# Nanobody mutations at the surface of a bacterial DUF2795 domain

The surface covered by the nanobody combined helices and loops of a bacterial DUF2795 domain-containing protein, mixing hydrophobic side chains with polar and acidic ones. All structures and effects described here were computed, and none was measured.

Target sequence: MSDELLDQAMLFEVVENQLADNYPKQVTETLMRLRMTGHSREEAIELIACALAPEMIDVIEHQQSFNLDRYAGHLAQLPETPWLTDEE

Starting nanobody: QVQLVESGGGLVQAGGSLRLSCAASGYTDGLEKMGWYRQAPGKERELVAGINLLIYYEYYADSVKGRFTISRDNAKNTVYLQMNSLKPEDTAVYYCAATLIDNPDYIYWGQGTQVTVSS

Predicted starting complex, target first:
């Protein structure tokens, strides 16, 4: 597998696929909430991608199963992304 | 309780193509991964290709990259393996495999379909 497994375009494509399939349904629900609270569709997709990225890393690079509960929990916190805070 | 049924195997000359199908039935709402393993006589079963149905991520063994393509139907209960540029070393029994999100360590297996590539 190439070193380019997880770039921004890949993340956006996955989010769009989840929206198109309406699964996980928390993704569509989160998009609607972010749009209703003042975010553009593009901003909402970027925020959702922030929740998706660590979950995809766990599946792809760490051979973990997809953690739907954690993904949904992070989606519910958007636009805040405390799981991405780096102490440095 | 997931049942997997493979089809599409057969005999093909080197350089040819085959398309395998795997249909899942039973409790399919919780499927996370589906994919293909193969086992040649005297060898261990090895991963060929797989797809994570939740993140649309495809993964391939190095030996088949660029030649094989995994895909799925819209209902997420059938996966396909398009095998192009087949070589004699691709000869094996091909098994569909699936895992559920709630029990990812348990692998459901199909019965296998024979692929034979003649020189």
């Amino acid at each position: 597998m190439s070193d380019e497994l997880l770039d921004q375009a890949m993340l956006f494509e996955v989010v769009e696929n989840q929206l198109a399939d309406n699964y996980p349904k928390q993704v569509t629900e989160t998009l609607m909430r972010l749009r209703m609270t003042g975010h553009s569709r593009e901003e909402a997709i970027e925020l959702i991608a922030c929740a998706l990225a660590p979950e995809m890393i766990d599946v792809i690079e760490h051979q973990q199963s997809f953690n739907l509960d954690r993904y949904a929990g992070h989606l519910a916190q958007l636009p805040e992304t405390p799981w991405l805070t780096d102490e440095e | 309780q997931v049942q997997l049924v493979e089809s599409g195997g057969g005999l093909v000359q080197a350089g040819g193509s085959l398309r395998l199908s795997c249909a899942a039935s039973g409790y399919t709402d919780g499927l996370e991964k589906m994919g293909w393993y193969r086992q040649a006589p005297g060898k261990e079963r090895e991963l060929v290709a797989g797809i994570n149905l939740l993140i649309y991520y495809e993964y391939y063994a190095d030996s088949v990259k660029g030649r094989f393509t995994i895909s799925r139907d819209n209902a997420k209960n059938t996966v396909y393996l398009q095998m192009n540029s087949l070589k004699p070393e691709d000869t094996a029994v091909y098994y569909c495999a699936a895992t559920l999100i709630d029990n990812p360590d348990y692998i459901y297996w199909g019965q296998g379909t024979q692929v034979t590539v003649s020189s």

Residues are numbered sequentially along each chain, without an antibody numbering scheme. In the starting model, the binder's CDR2 residues L54 to Y57 lay across the target, with Y56 hydrogen bonded to target N17 and D21. Binder E32 and P104 met the target loop around S65, and framework R72 formed a salt bridge with target D21. Every mutation below was in the binder, and each variant was compared with its parent, the best design up to that point.

## L54T

L54T was predicted to destabilize binding. The CDR2 leucine had rested against target Y23 and F66 while its backbone hydrogen bonded to Q18. The variant could not be placed reliably, and the smaller, more polar threonine probably suited these aromatic neighbours less well.

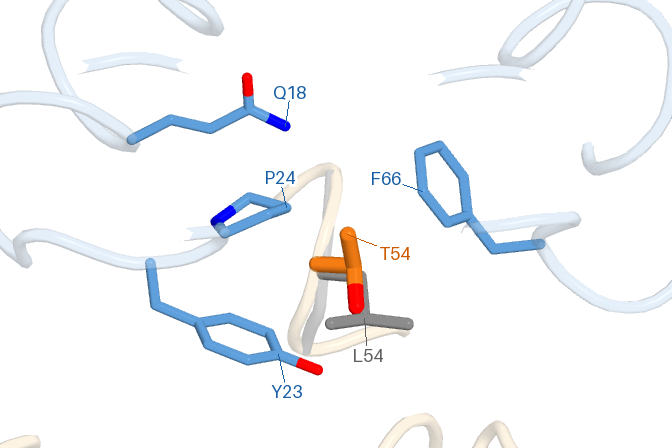
L54T beside target Q18, Y23, P24 and F66, with the old side chain gray, the new one orange and target residues blue. Each close-up shows one of several predicted models, with close polar atoms joined by dashes; the text counts only contacts that most of the models share.

## E32K and L54M

Predicted binding fell sharply after E32K and L54M. In CDR1, E32 had lain against target S65 and F66 and hydrogen bonded to the F66 backbone. Lysine reversed its charge, while methionine put a more flexible chain beside target Y23 and F66. No dependable pose emerged, and either mutation could have been responsible.

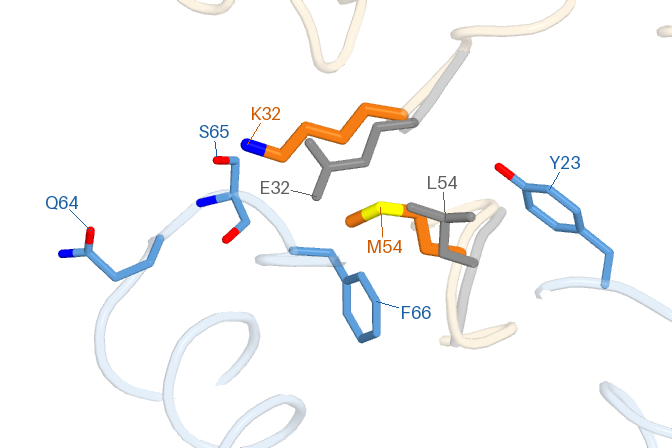
E32K and L54M laid onto the parent's pose, near target Y23, Q64, S65 and F66.

## I101V

With I101V, binding was expected to increase relative to the parent. The CDR3 isoleucine had only grazed target S65, F66 and L68, whereas valine packed against F66 and L68. Losing one methylene group may have let the branched side chain settle closer to this hydrophobic pair. The variant became the parent.

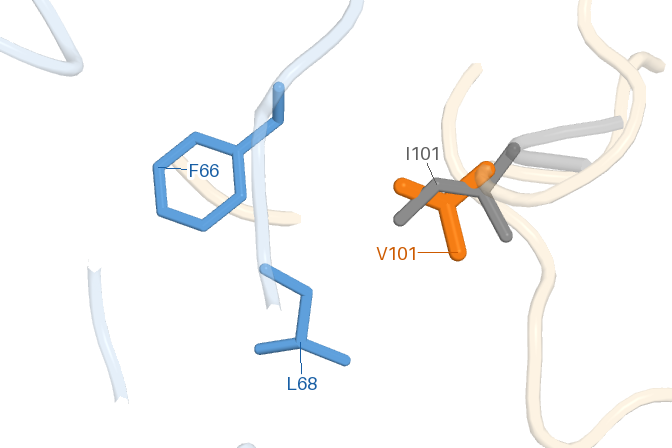
I101V beside target F66 and L68.

## K33R

K33R was predicted to be neutral for binding. The CDR1 lysine had scarcely reached target Q64, and arginine hydrogen bonded to its backbone. A bond at the edge of the interface may gain little over one to water, and the mutation was not kept.

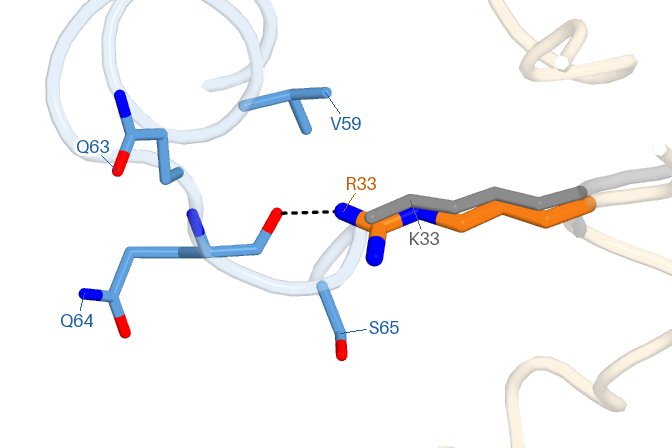
K33R near target V59, Q63, Q64 and S65.

## G30I

The G30I variant was predicted to bind about as strongly as the parent. The CDR1 glycine had brushed target Y23, but isoleucine lay against target L5, M10 and I60 in a different binding pose. These hydrophobic contacts therefore belonged to another arrangement and did not simply add to the existing interface. The parent was retained.

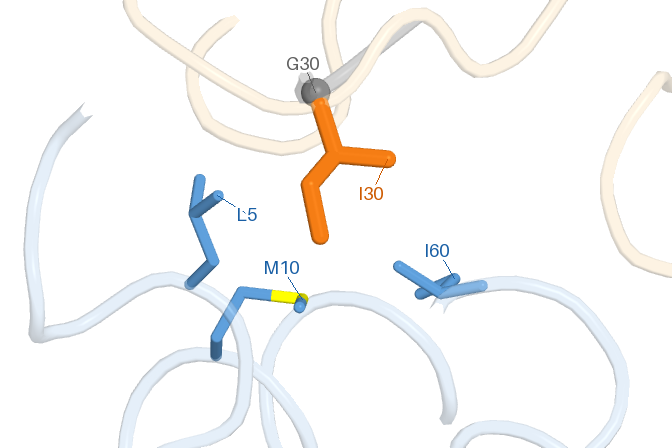
G30I with the old binder laid onto the new pose, near target L5, M10 and I60.

## G30P and Y56L

Prediction placed the combination of G30P and Y56L far below the parent. Y56 had contacted target V14 and N17, with hydrogen bonds to the N17 backbone and D21. Leucine lacked both its ring and its hydroxyl, while proline restricted the formerly flexible position 30. Either could explain the absence of a reliable pose.

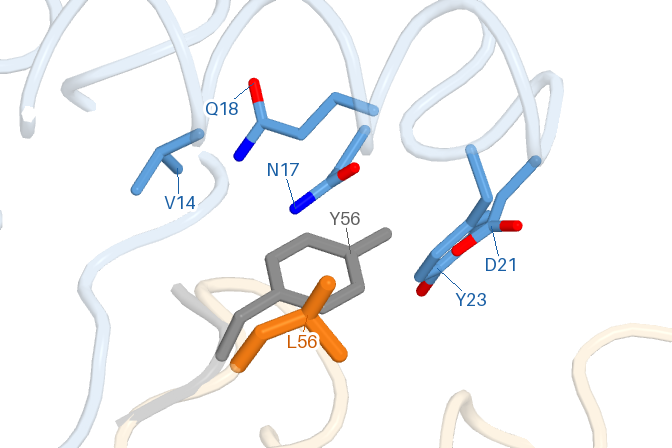
Y56L laid onto the parent's pose, near target V14, N17, Q18, D21 and Y23.

## E32Y and Y56G

Together, E32Y and Y56G were predicted to be strongly destabilizing for binding, and the pose was uncertain. A bulky ring replaced the carboxylate beside target S65 and F66, and glycine removed the side chain facing target V14, N17 and D21. Two contact sites were thus altered at once.

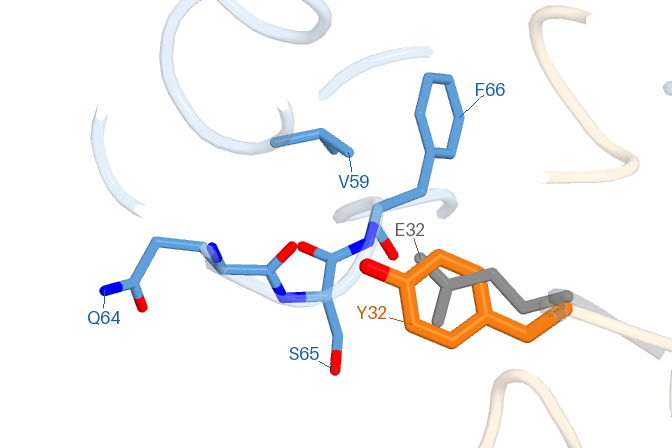
E32Y laid onto the parent's pose, near target V59, Q64, S65 and F66.

## N52D

Computed binding was greatly reduced after N52D, with no convincing pose. This CDR2 asparagine had made only marginal contact with target V59, too little to explain the loss. Aspartate may have placed an unwelcome charge near a hydrophobic patch on an acidic target, or disturbed the shape of CDR2.

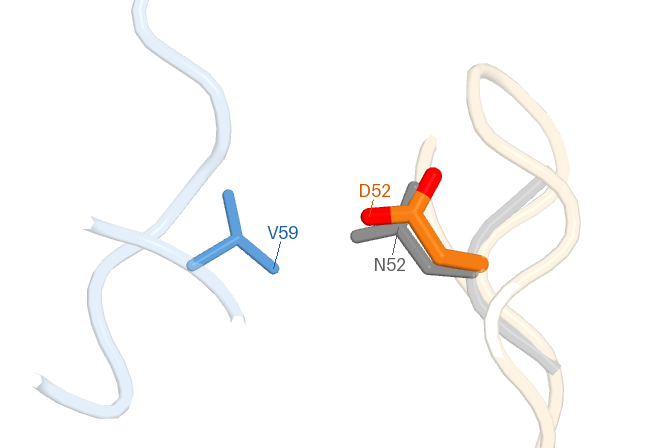
N52D laid onto the parent's pose, near target V59.

## L54I and Y56F

With L54I and Y56F, binding was expected to rise above that of the parent. Isoleucine kept the backbone hydrogen bond to target Q18 and the contacts with Y23 and F66, and also reached P24. Phenylalanine gave up both of the tyrosine's hydrogen bonds but lay against target V14, N17, Q18 and D21. Broader packing apparently outweighed the lost bonds, although neither mutation could be credited alone. Both were carried forward in the new parent.

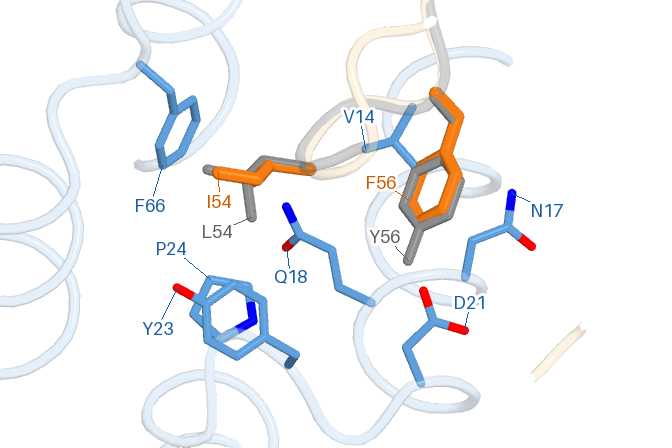
L54I and Y56F among target V14, N17, Q18, D21, Y23, P24 and F66.

## N52H and F56Y

The N52H and F56Y pair was predicted to hurt binding. Histidine reached target F66, while binder V101 lost its contact with that ring. Tyrosine recovered the hydrogen bonds to target N17 and D21 but packed only against N17. Competition for F66 or narrower packing at position 56 could each have contributed.

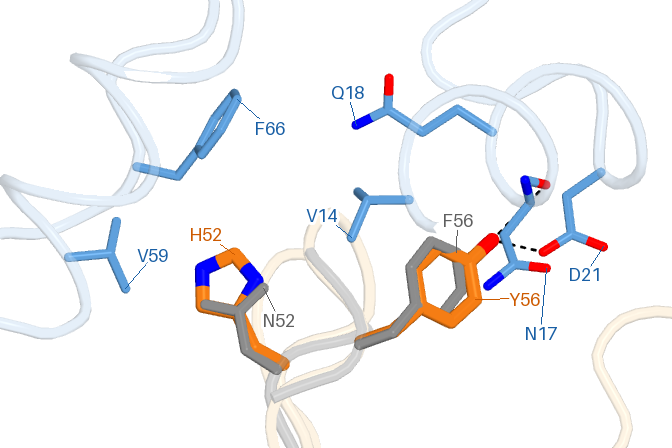
F56Y and N52H near target V14, N17, Q18, D21, V59 and F66.

## I55P and F56P

The I55P and F56P variant was predicted to bind far less strongly and had no trustworthy pose. Binder I55 had nestled among target M56, V59, I60 and F66. Consecutive prolines removed both this side chain and the neighbouring aromatic ring, and may also have distorted CDR2.

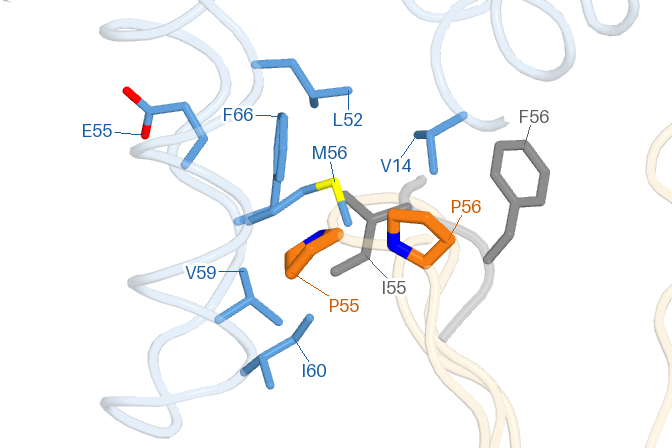
I55P and F56P laid onto the parent's pose, near target V14, L52, M56, V59, I60 and F66.

## K33E and D102G

K33E with D102G ranked far below the parent in predicted binding. Neither position touched the target consistently before or after, so direct contacts did not explain the result. Binder V101 did lose target F66, suggesting that the adjacent glycine or the charge reversal had shifted CDR3.

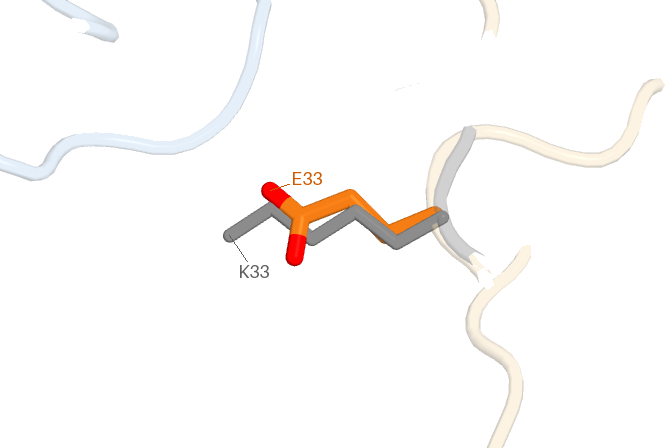
K33E, with no target residue close enough to be drawn.

## L53R and V101Y

The computed verdict on L53R and V101Y was a large loss of binding. Position 53 remained peripheral, trading a faint contact with target D21 for one with Y23. Y101 kept target L68 and made a backbone hydrogen bond to S65, but no longer packed against F66. Binder D29 also gained a backbone hydrogen bond to target Y23. The new bonds apparently could not offset an oversized ring, an added charge, or both.

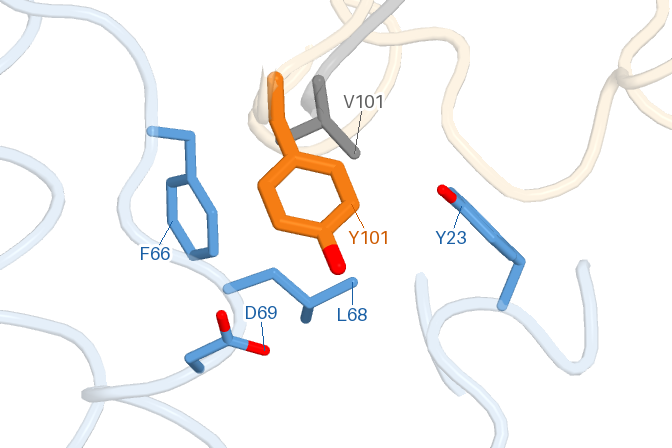
V101Y near target Y23, F66, L68 and D69.

## G30V and E32Y

Modelled binding dropped steeply after G30V and E32Y, and the pose was unresolved. Valine added bulk near target Y23, while tyrosine replaced the glutamate that had bonded to the target F66 backbone. The earlier tolerance of isoleucine at position 30 cast suspicion on E32Y, although that variant had a different pose and parent.

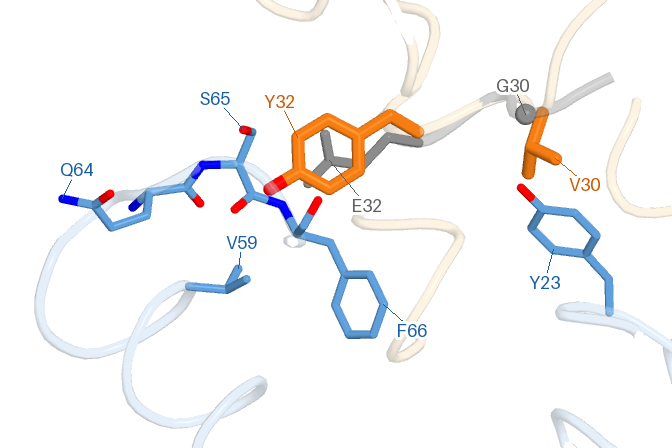
E32Y and G30V laid onto the parent's pose, near target Y23, V59, Q64, S65 and F66.

## I54E

With I54E, binding was expected to decrease greatly, and no reliable pose was found. Isoleucine had fitted against target Y23, P24 and F66, where a carboxylate would probably be costly to bury. Together with L54T, this suggested that the site favored hydrophobic side chains.

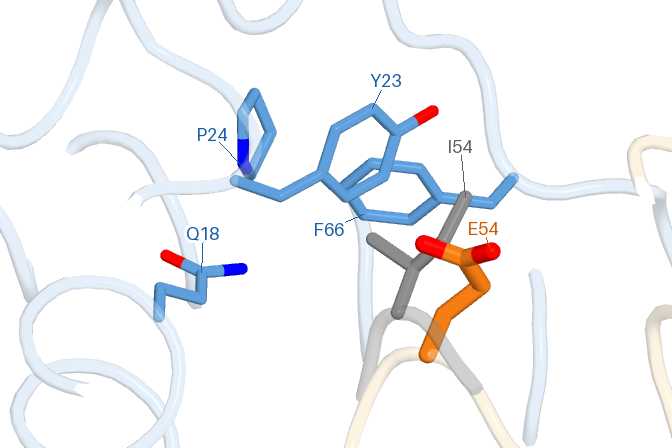
I54E beside target Q18, Y23, P24 and F66.

## E32Y and F56G

E32Y with F56G was predicted to hurt binding severely and left the pose undetermined. Glycine removed the ring covering target V14, N17, Q18 and D21, while the carboxylate beside target F66 was again replaced. As with E32Y and Y56G, the two effects could not be separated.

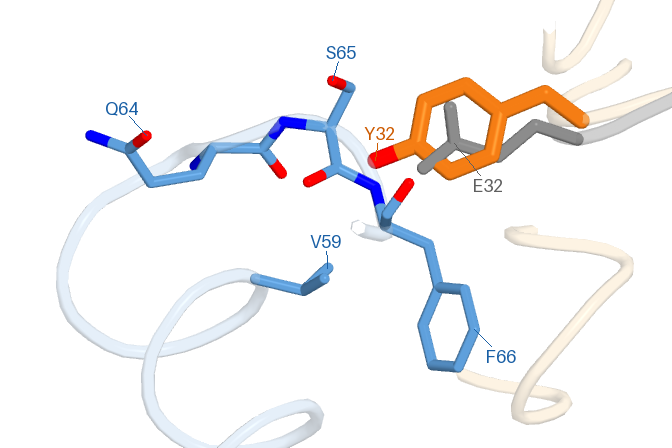
E32Y laid onto the parent's pose, near target V59, Q64, S65 and F66.

## E32Y and Y57R

The E32Y and Y57R variant was also predicted to bind much less strongly, without a credible pose. Binder Y57 had rested on target I60, and arginine brought a charge to that hydrophobic contact. Every variant containing E32Y fared poorly, which implicated the mutation, but it was never examined alone.

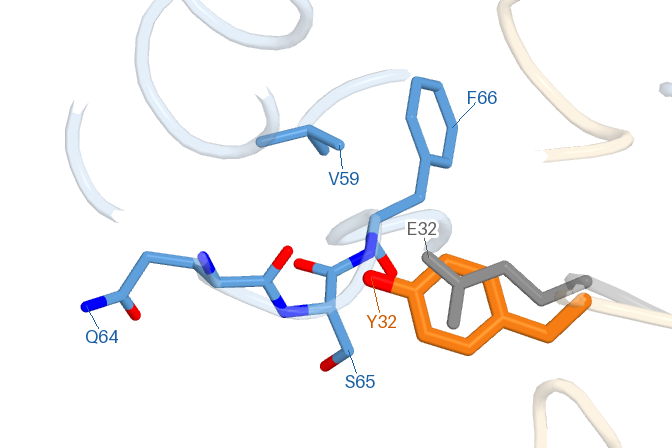
E32Y laid onto the parent's pose, near target V59, Q64, S65 and F66.

## The resulting design and the preferences of the target

The best design combined I101V, L54I and Y56F. Its predicted binding was far better than that of the starting nanobody, with moderate confidence in the modelled interface.

Final nanobody: QVQLVESGGGLVQAGGSLRLSCAASGYTDGLEKMGWYRQAPGKERELVAGINLIIFYEYYADSVKGRFTISRDNAKNTVYLQMNSLKPEDTAVYYCAATLVDNPDYIYWGQGTQVTVSS

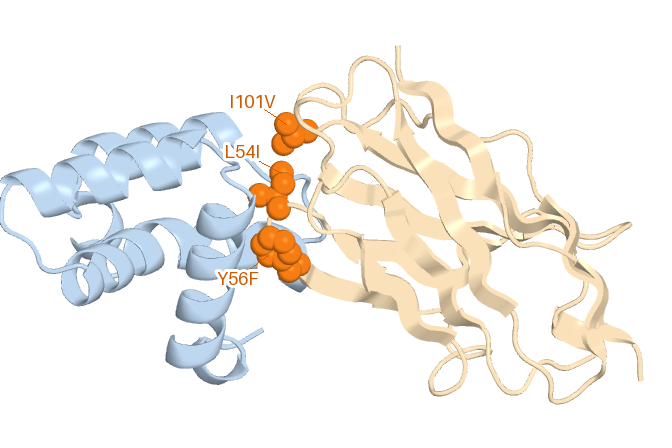
The whole final complex, with the target pale blue, the binder pale orange and the side chains that differ from the start as orange spheres.

The predictions favored close hydrophobic packing around target F66, which was contacted by binder positions 32, 54, 55 and 101. The preferred design had isoleucine at 54 against target Y23 and P24, and a compact valine at 101 against target F66 and L68. At 56, an aromatic ring suited the target helix from V14 to D21, with phenylalanine favored alongside I54. Binder I55 and Y57 covered the hydrophobic helix face around target I60, though neither was varied alone.

The modelled interface also retained binder E32 bonded to the target F66 backbone, R72 paired with target D21, and P104 against target S65; the last two were untested. The predictions argued against polar or charged side chains at 54 and aspartate at 52. Less directly, they disfavored replacing E32, putting proline at 55 or 56, removing the ring at 56, and enlarging 101 to tyrosine. Added hydrogen bonds did not ensure a gain, and every variant seen to lose the contact between binder position 101 and target F66 was predicted to bind less well.